# Tuning a nanobody against an Actinomyces nucleotidyltransferase domain

The target was a nucleotidyltransferase domain from Actinomyces.

Target sequence: MTTSATAPSEPVLGPLGLRLRSHRDEVRAYLTGFHMSNVRVFGSTSRGSDRETSDIDLLVQADRAPSLFTLARAERGLQTLLGAPVDIVPDDAIRPDLREQILSEAVPL

Starting nanobody, numbered sequentially along the chain: QVQLQESGGGLVQAGGSLRLSCAVSGIIFSSVRGYWYRQAPGKQRELVAIINRFYFEAYADSAKGRFTISRDNTKNTVYLQMDNLKPEDTAVYYCNAQLGLNSYWGQGTQVTVSS

Here is the predicted structure of the unmutated complex.
Amino acid sequence: MTTSATAPSEPVLGPLGLRLRSHRDEVRAYLTGFHMSNVRVFGSTSRGSDRETSDIDLLVQADRAPSLFTLARAERGLQTLLGAPVDIVPDDAIRPDLREQILSEAVPL
Amino acid sequence: QVQLQESGGGLVQAGGSLRLSCAVSGIIFSSVRGYWYRQAPGKQRELVAIINRFYFEAYADSAKGRFTISRDNTKNTVYLQMDNLKPEDTAVYYCNAQLGLNSYWGQGTQVTVSS
């Protein structure tokens, strides 16, 4: 008899990772209103090393380069929803020396 | 005991340059989001530029192509390089640092651009 419980499918999540997962549909829907899609998580939240005081780091695809005000509004709204600071990084705007690191740890929301 | 100390303001002729600095102490700087705001006489304070913990930068339309925000985590400092200054850029410039849900402000530095 083979069991379906094989290799772990996800890392152990920290408190913000769990909060983000529980709100995943709402986060996606909210960001759609800013023309942001393909939402991924990186940083400590993606690695399961986040703490209650950590930030939530999101990587997104944007249909057009977001204005300063669009970005600030999106981050502020997610901060209110999630109770934690949120950084949004468009995937075409990653600093070149950080790109490999960020993309390698990014996981789909 | 969080302290933000701005410097680099002053009087400059149109077309000139200034570099503003914001030294941040009393918090973990690598976790800080950096912002520059400005407030011209009789106007509301406006956001000019942001730089997040991953060095992503964004600018107001009025600043694009002329201003550059940057950070040096070894010096705990956020910068605003302002080039090709115009009289319309005359304002008090404020540094804002956000750590977690907390927001900290400097006292402002005056930038005056003469024609």
């Amino acid at each position: 008899m083979t069991t379906s419980a094989t290799a772990p499918s996800e890392p152990v999540l920290g408190p913000l990772g769990l909060r983000l997962r529980s709100h995943r549909d709402e986060v996606r829907a909210y960001l759609t209103g800013f023309h942001m899609s393909n939402v991924r998580v990186f940083g400590s939240t993606s690695r399961g090393s986040d703490r209650e005081t950590s930030d939530i780091d999101l990587l997104v695809q944007a249909d057009r380069a977001p204005s300063l005000f669009t970005l600030a509004r999106a981050e502020r709204g997610l901060q209110t929803l999630l109770g934690a600071p949120v950084d949004i990084v468009p995937d075409d705007a990653i600093r070149p020396d950080l790109r490999e690191q960020i993309l390698s740890e990014a996981v789909p929301l | 005991q969080v302290q933000l100390q701005e410097s680099g303001g002053g009087l400059v002729q149109a077309g000139g340059s200034l570099r503003l600095s914001c030294a941040v102490s009393g918090i973990i700087f690598s976790s800080v989001r950096g912002y520059w705001y400005r407030q011209a006489p009789g106007k509301q304070r406006e956001l000019v530029a942001i730089i997040n913990r991953f060095y992503f930068e964004a600018y107001a339309d009025s600043a694009k192509g002329r201003f550059t925000i940057s950070r040096d985590n070894t010096k705990n400092t956020v910068y605003l390089q302002m080039d090709n200054l115009k009289p319309e850029d005359t304002a008090v410039y404020y540094c804002n640092a956000q750590l977690g849900l907390n927001s900290y402000w400097g006292q402002g530095t005056q930038v005056t651009v003469s024609s």

All structures and outcomes described here were computed, not measured by experiment.

## 1. Positions 56 and 100

The first design combined F to W at position 56, in CDR2, with G to Y at position 100, in CDR3. It was a poorer predicted binder than the starting nanobody, which remained the current lead.

The binder's F56 had rested against target residues L71, P90 and A93, while G100 only grazed the target's D55 and P85. Neither new side chain could be placed reliably, so the contacts did not show which mutation was responsible.

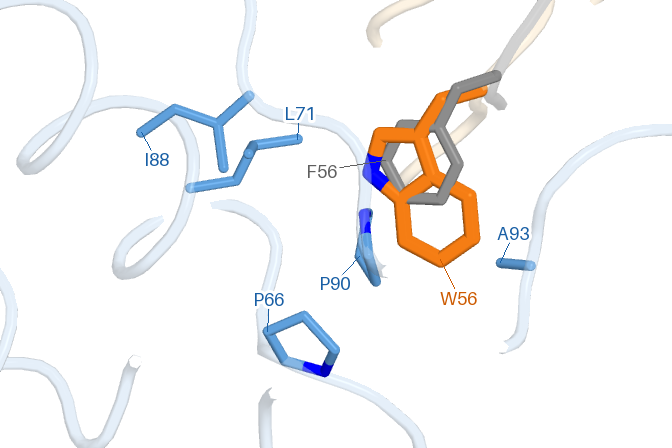
F to W at position 56, with the old side chain in gray, the new one in orange and target residues including L71, P90 and A93 in blue. In every panel, a dashed line is a polar contact in that particular model; the text goes by what most predictions agree on, which may be fewer bonds.

## 2. Position 58

A to Q at position 58, in CDR2, left predicted binding about the same and was not kept.

Alanine had touched the target's L68. Glutamine reached L71 as well and formed a hydrogen bond to the backbone of target P66. Elsewhere, the hydrogen bond from binder Q98 to target Q79 disappeared, so gains and losses may have cancelled.

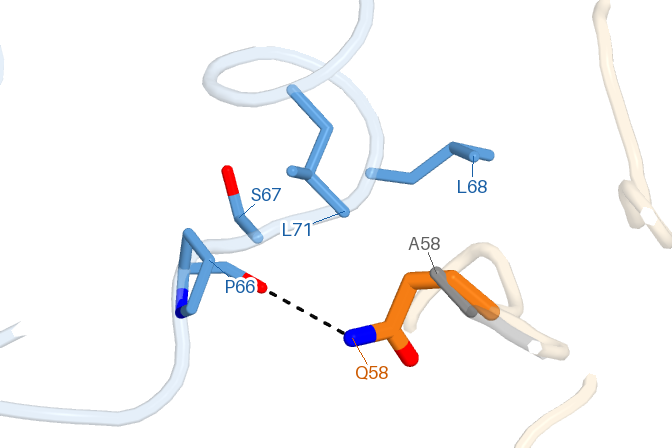
A to Q at position 58, beside target residues P66, S67, L68 and L71.

## 3. Position 53

R to V at position 53, also in CDR2, was predicted to impair binding, and the starting design stayed in place.

Arginine had formed salt bridges with an acidic cluster on the target: D55, D57 and D87. Valine, short and uncharged, made no lasting contact. The binder's R33 and N52 also stopped pressing against target D87, and its Q98 lost the hydrogen bond to target Q79. The cluster probably needed a positive partner at this position.

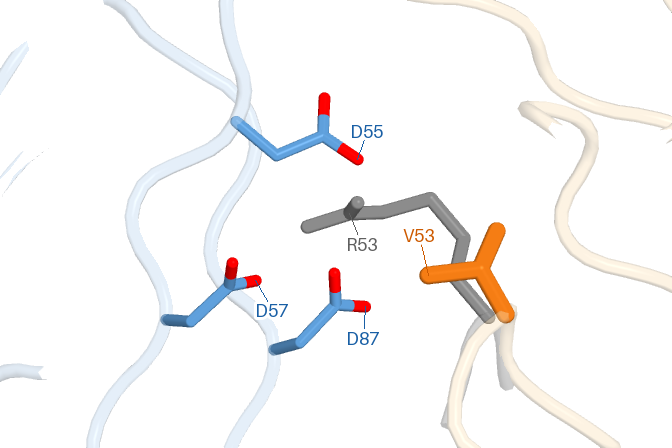
R to V at position 53, facing target residues D55, D57 and D87.

## 4. Positions 56 and 58

Next came F to Y at position 56 together with A to V at position 58. The pair gave a predicted gain and became the current lead.

Tyrosine kept the ring's contacts with target L71, P90 and A93 and added P66. Valine covered the target's L71 as well as L68, and binder F54 picked up target V89. A branched hydrocarbon is a natural partner for helical leucines, so closer hydrophobic packing was a plausible cause, though this design alone could not divide the credit.

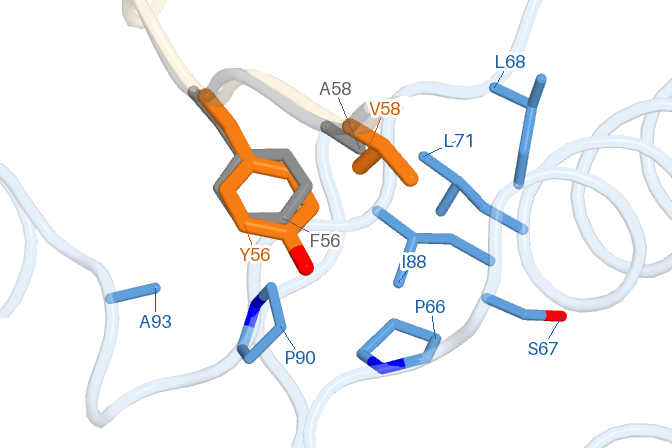
F to Y at position 56 and A to V at position 58, among target residues including P66, L68, L71, P90 and A93.

## 5. Position 53

R to K at position 53 was predicted to improve binding, and lysine joined Y56 and V58 in the current lead.

Lysine kept the salt bridges to target D55 and D57, but gave up arginine's bridge to D87 and its close packing against D55. The contacts alone did not explain the gain. One possibility is that lysine's compact charged tip suited these aspartates better than arginine's broad, flat group.

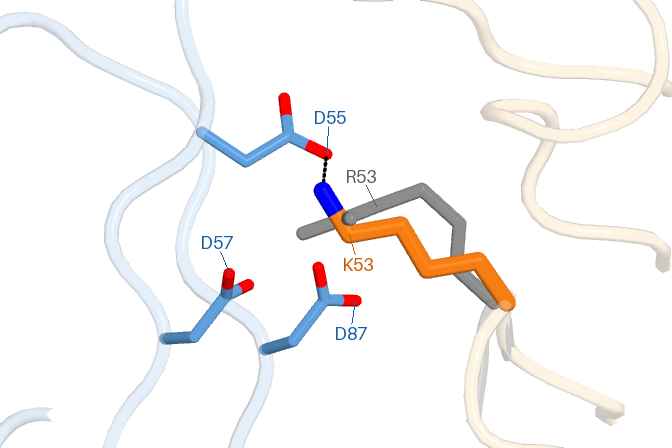
R to K at position 53, with the target's D55, D57 and D87.

## 6. Position 56

Y to F at position 56 restored the original residue while retaining V58 and K53. The result was a predicted loss, so tyrosine stayed.

In the current lead, tyrosine lay against target L71, P90 and A93. Phenylalanine touched those plus P66 and V89, so lost packing was not an evident cause. The comparison isolated tyrosine's hydroxyl as useful in the predictions, although no hydrogen bond to the target appeared to account for it.

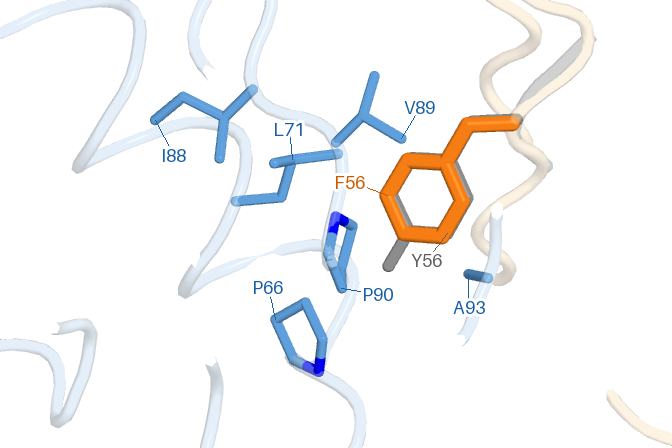
Y to F at position 56, near target residues including P66, L71, V89, P90 and A93.

## 7. Position 54

With F to W at position 54, in CDR2, the nanobody became a better predicted binder, and the mutation was carried forward.

Phenylalanine had sat against the target's F42, D57 and V89. Tryptophan held those contacts, extended to I102 and made a hydrogen bond to D57. Its indole offers both a wide nonpolar face and an NH donor, which probably suited a hydrophobic patch with an aspartate at its edge.

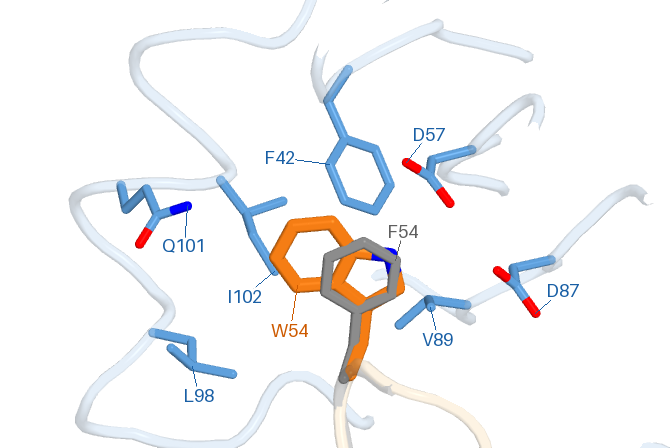
F to W at position 54, surrounded by target residues including F42, D57, V89 and I102.

## 8. Position 55

Next door in CDR2, Y to G at position 55 brought a predicted loss and was dropped.

The tyrosine had leaned on the target's R95, which glycine scarcely reached. The hydrogen bond between binder Q98 and target Q79 also went. Removing the ring likely cost useful contact surface, and glycine may have made the loop more flexible too.

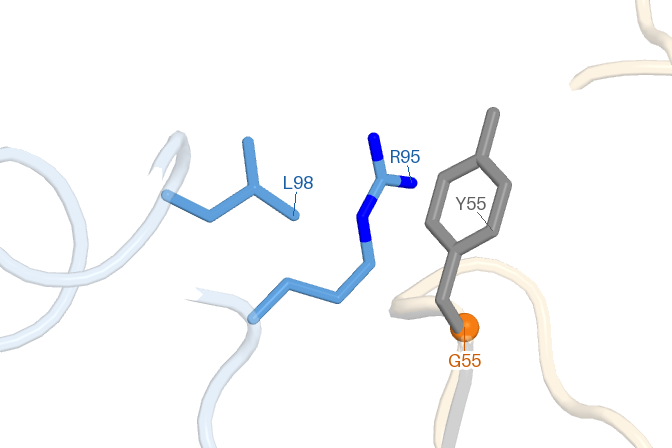
Y to G at position 55, alongside target residues R95 and L98.

## 9. Position 54

W to M at position 54 produced a large predicted loss. The current lead kept its tryptophan.

Methionine still touched target F42, V89 and I102, but lost both the packing and the hydrogen bond with D57. Reaching the hydrophobic residues was apparently not enough. Since phenylalanine had also trailed tryptophan, the site seemed to favor a large, rigid ring that could donate a hydrogen bond.

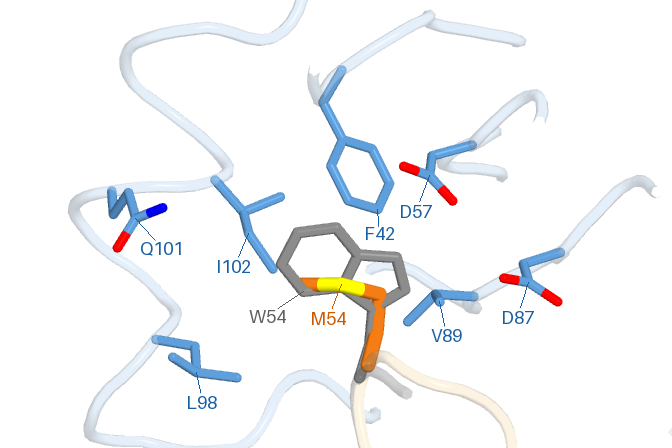
W to M at position 54, with target residues including F42, D57, V89 and I102.

## 10. Position 34

G to L at position 34, in CDR1, made no appreciable difference to predicted binding and was not adopted.

Neither residue made a persistent contact with the target, so the added hydrophobic bulk presumably had nothing to work with across the interface. Binder Q98 lost its hydrogen bond to target Q79 without an evident penalty, suggesting that this bond mattered little.

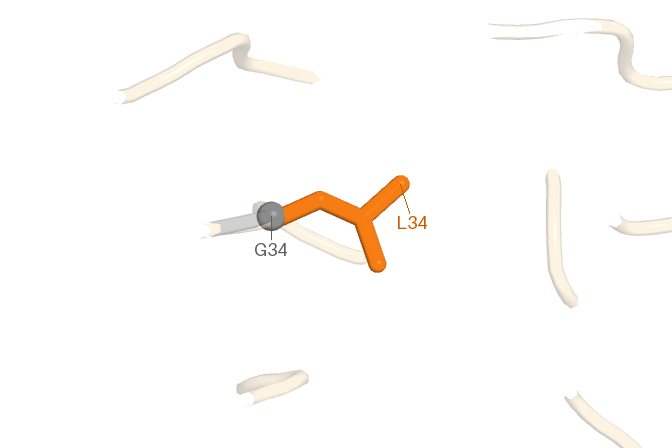
G to L at position 34, with no target residue near enough to be drawn.

## 11. Positions 53 and 58

This design paired K to M at position 53 with V to L at position 58. Together they were predicted to impair binding, and neither was kept.

Methionine only brushed target D55 and D87, and lysine's salt bridges to D55 and D57 were gone. Leucine retained valine's contacts with target L68 and L71 but not S67. Binder R33 gained a salt bridge to target D55 while losing its hydrogen bond to the V86 backbone, and binder Q98 let go of target Q79. The missing charge was a likely cause, in line with the earlier valine at 53, but leucine could have contributed.

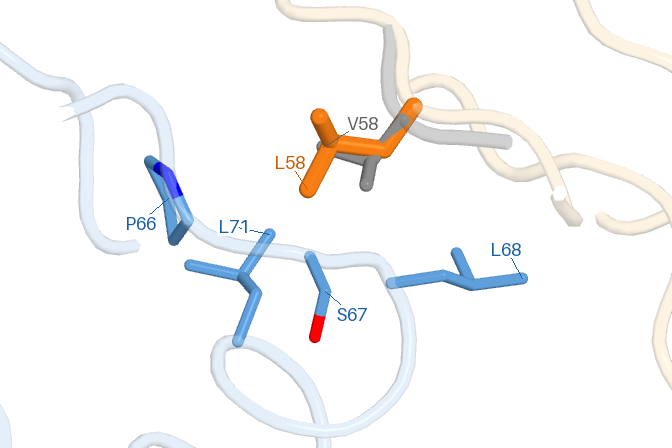
V to L at position 58, next to target residues P66, S67, L68 and L71.

## 12. Positions 50 and 101

I to L at position 50, in CDR2, and L to V at position 101, in CDR3, made a poorer predicted binder. The current lead was unchanged.

At position 50, leucine added target L71 to the existing contact with L68. At 101, leucine had spanned target Q79, A84 and P85, whereas the shorter valine reached only P85. The bond from binder Q98 to target Q79 was lost too. The shrunken CDR3 contact looked the likelier cause, although the mutations were not separated here.

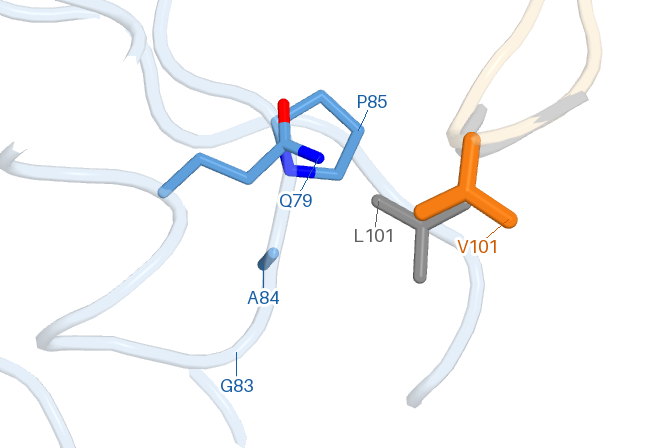
L to V at position 101, opposite target residues Q79, G83, A84 and P85.

## 13. Position 53

A predicted loss followed K to H at position 53, so lysine remained.

Histidine lay against target D55 and hydrogen-bonded to D87, but did not replace the salt bridges to D55 and D57. Binder R33 gained packing with target D87 and lost its bond to the V86 backbone. Histidine is mostly uncharged at neutral pH, so the result again suggested that the acidic cluster preferred a full positive charge.

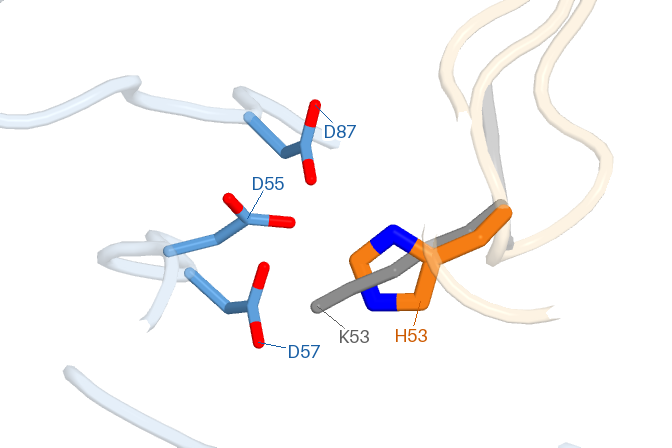
K to H at position 53, close to target residues D55, D57 and D87.

## 14. Position 33

R to K at position 33, in CDR1, delivered a predicted gain, and this design became the current lead.

Both residues formed salt bridges with the target's E75 and D87 and a hydrogen bond to the backbone of V86. With the partners unchanged, the contacts offered no explanation. As at position 53, the slimmer lysine may simply have fitted more comfortably between acidic side chains.

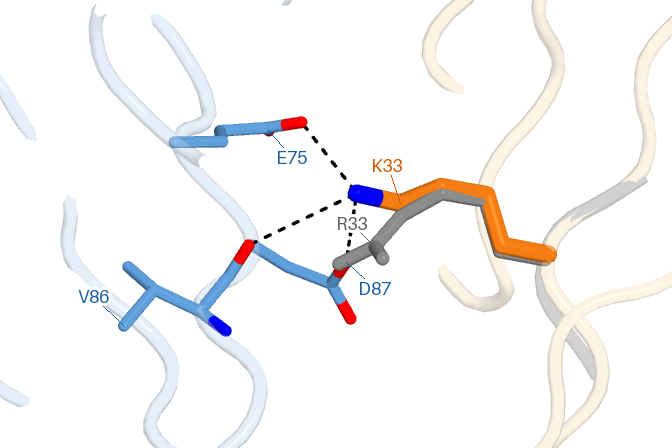
R to K at position 33, with target residues E75, V86 and D87.

## 15. Position 52

N to R at position 52, in CDR2, was predicted to impair binding severely and was discarded.

Asparagine had made only glancing contact with target D87, I88 and V89, and the arginine's position was too uncertain to interpret. A long, charged side chain may have crowded the interface or repelled the binder's K33 and K53. Light contact evidently did not mean that a position would accept any residue.

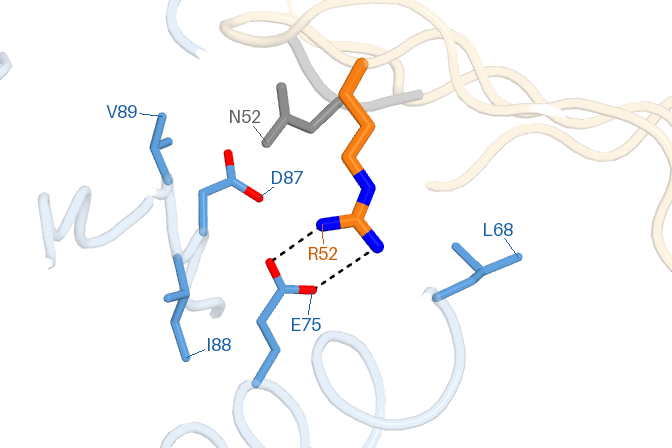
N to R at position 52, amid target residues L68, E75, D87, I88 and V89.

## 16. Positions 56 and 100

Y to N at position 56 arrived with G to S at position 100. The design was a far poorer predicted binder, and both mutations were left behind.

Tyrosine had covered target L71, V89, P90 and A93, of which asparagine retained only V89. Serine added a hydrogen bond to the backbone of target T53. Trading an aromatic ring for a small polar group on a hydrophobic surface probably outweighed that bond, though serine's own effect was not isolated.

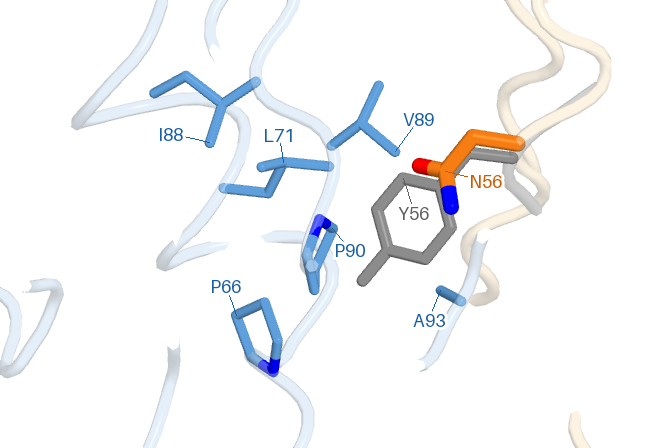
Y to N at position 56, against target residues including L71, V89, P90 and A93.

## 17. Position 50

On its own, I to L at position 50 left predicted binding essentially level, and isoleucine was retained.

Leucine again reached target L71 in addition to L68, and binder Q98 again lost its bond to target Q79. Either aliphatic side chain seemed acceptable. This pointed toward valine at 101 as the problem in design 12, with the caveat that the current lead had since changed at position 33.

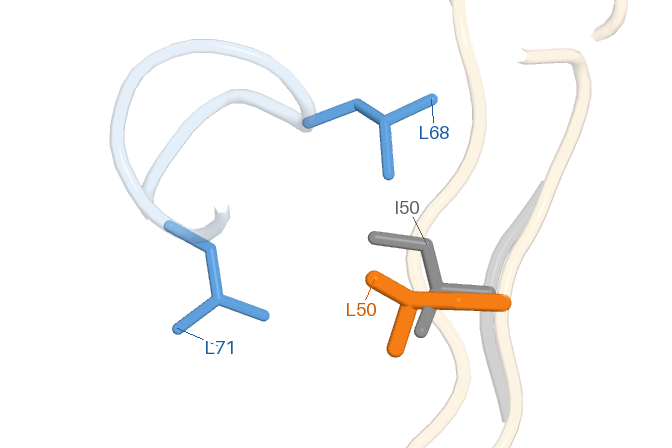
I to L at position 50, beside the target's L68 and L71.

## 18. Position 100

G to Y at position 100 gave neither a clear predicted gain nor a loss, so the current lead stood.

Glycine had skimmed target D55 and P85, while tyrosine settled against T53 and P85. The ring was accommodated, but its added contact brought no evident benefit. That tolerance suggested tryptophan at 56 had been the liability in design 1, although the surrounding sequence differed.

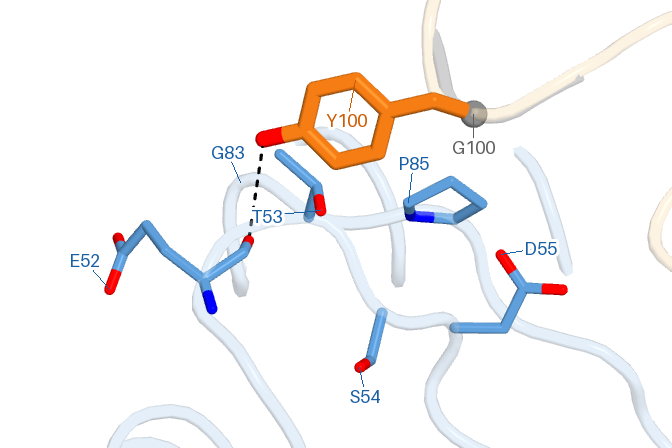
G to Y at position 100, near target residues including T53, D55 and P85.

## The final design

The best design overall was design 14, a far better predicted binder than the starting nanobody, with a confidently modelled interface. It carried R to K at position 33, R to K at position 53, F to W at position 54, F to Y at position 56 and A to V at position 58.

Final sequence: QVQLQESGGGLVQAGGSLRLSCAVSGIIFSSVKGYWYRQAPGKQRELVAIINKWYYEVYADSAKGRFTISRDNTKNTVYLQMDNLKPEDTAVYYCNAQLGLNSYWGQGTQVTVSS

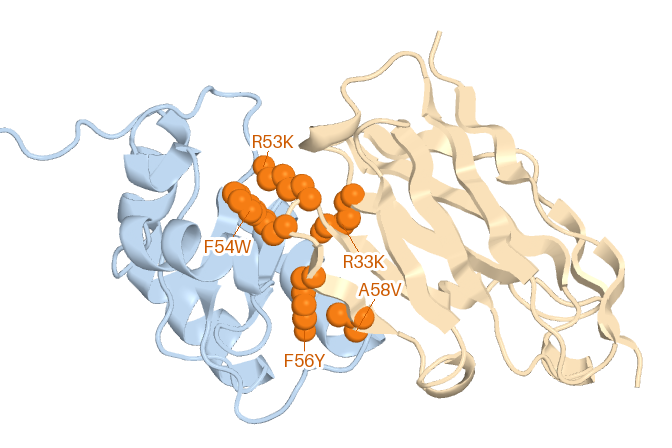
The whole final complex, with the target in pale blue, the binder in pale orange and the side chains that differ from the start as orange spheres.

## What this target wants from a binder

The predictions favor positive charges facing the target's acidic residues: binder position 33 toward E75 and D87, and position 53 toward D55 and D57. Lysine did better than arginine at both.

They also favor a run of aromatic residues in CDR2. Tryptophan at 54 covered target F42, V89 and I102 while hydrogen-bonding to D57. Tyrosine at 55 lay against target R95, and tyrosine at 56 covered target L71, V89, P90 and A93. Around these, aliphatic side chains completed the modelled interface: the binder's L47, I50 and V58 met target L68, and its L101 spanned target Q79, A84 and P85.

The predictions argue against uncharged residues at 53, methionine at 54, glycine at 55, phenylalanine at 56 and arginine at 52. Asparagine or tryptophan at 56 and valine at 101 also looked unfavorable, though each was seen only alongside another mutation. Extra bulk at 34 or 100 was tolerated but brought no predicted benefit.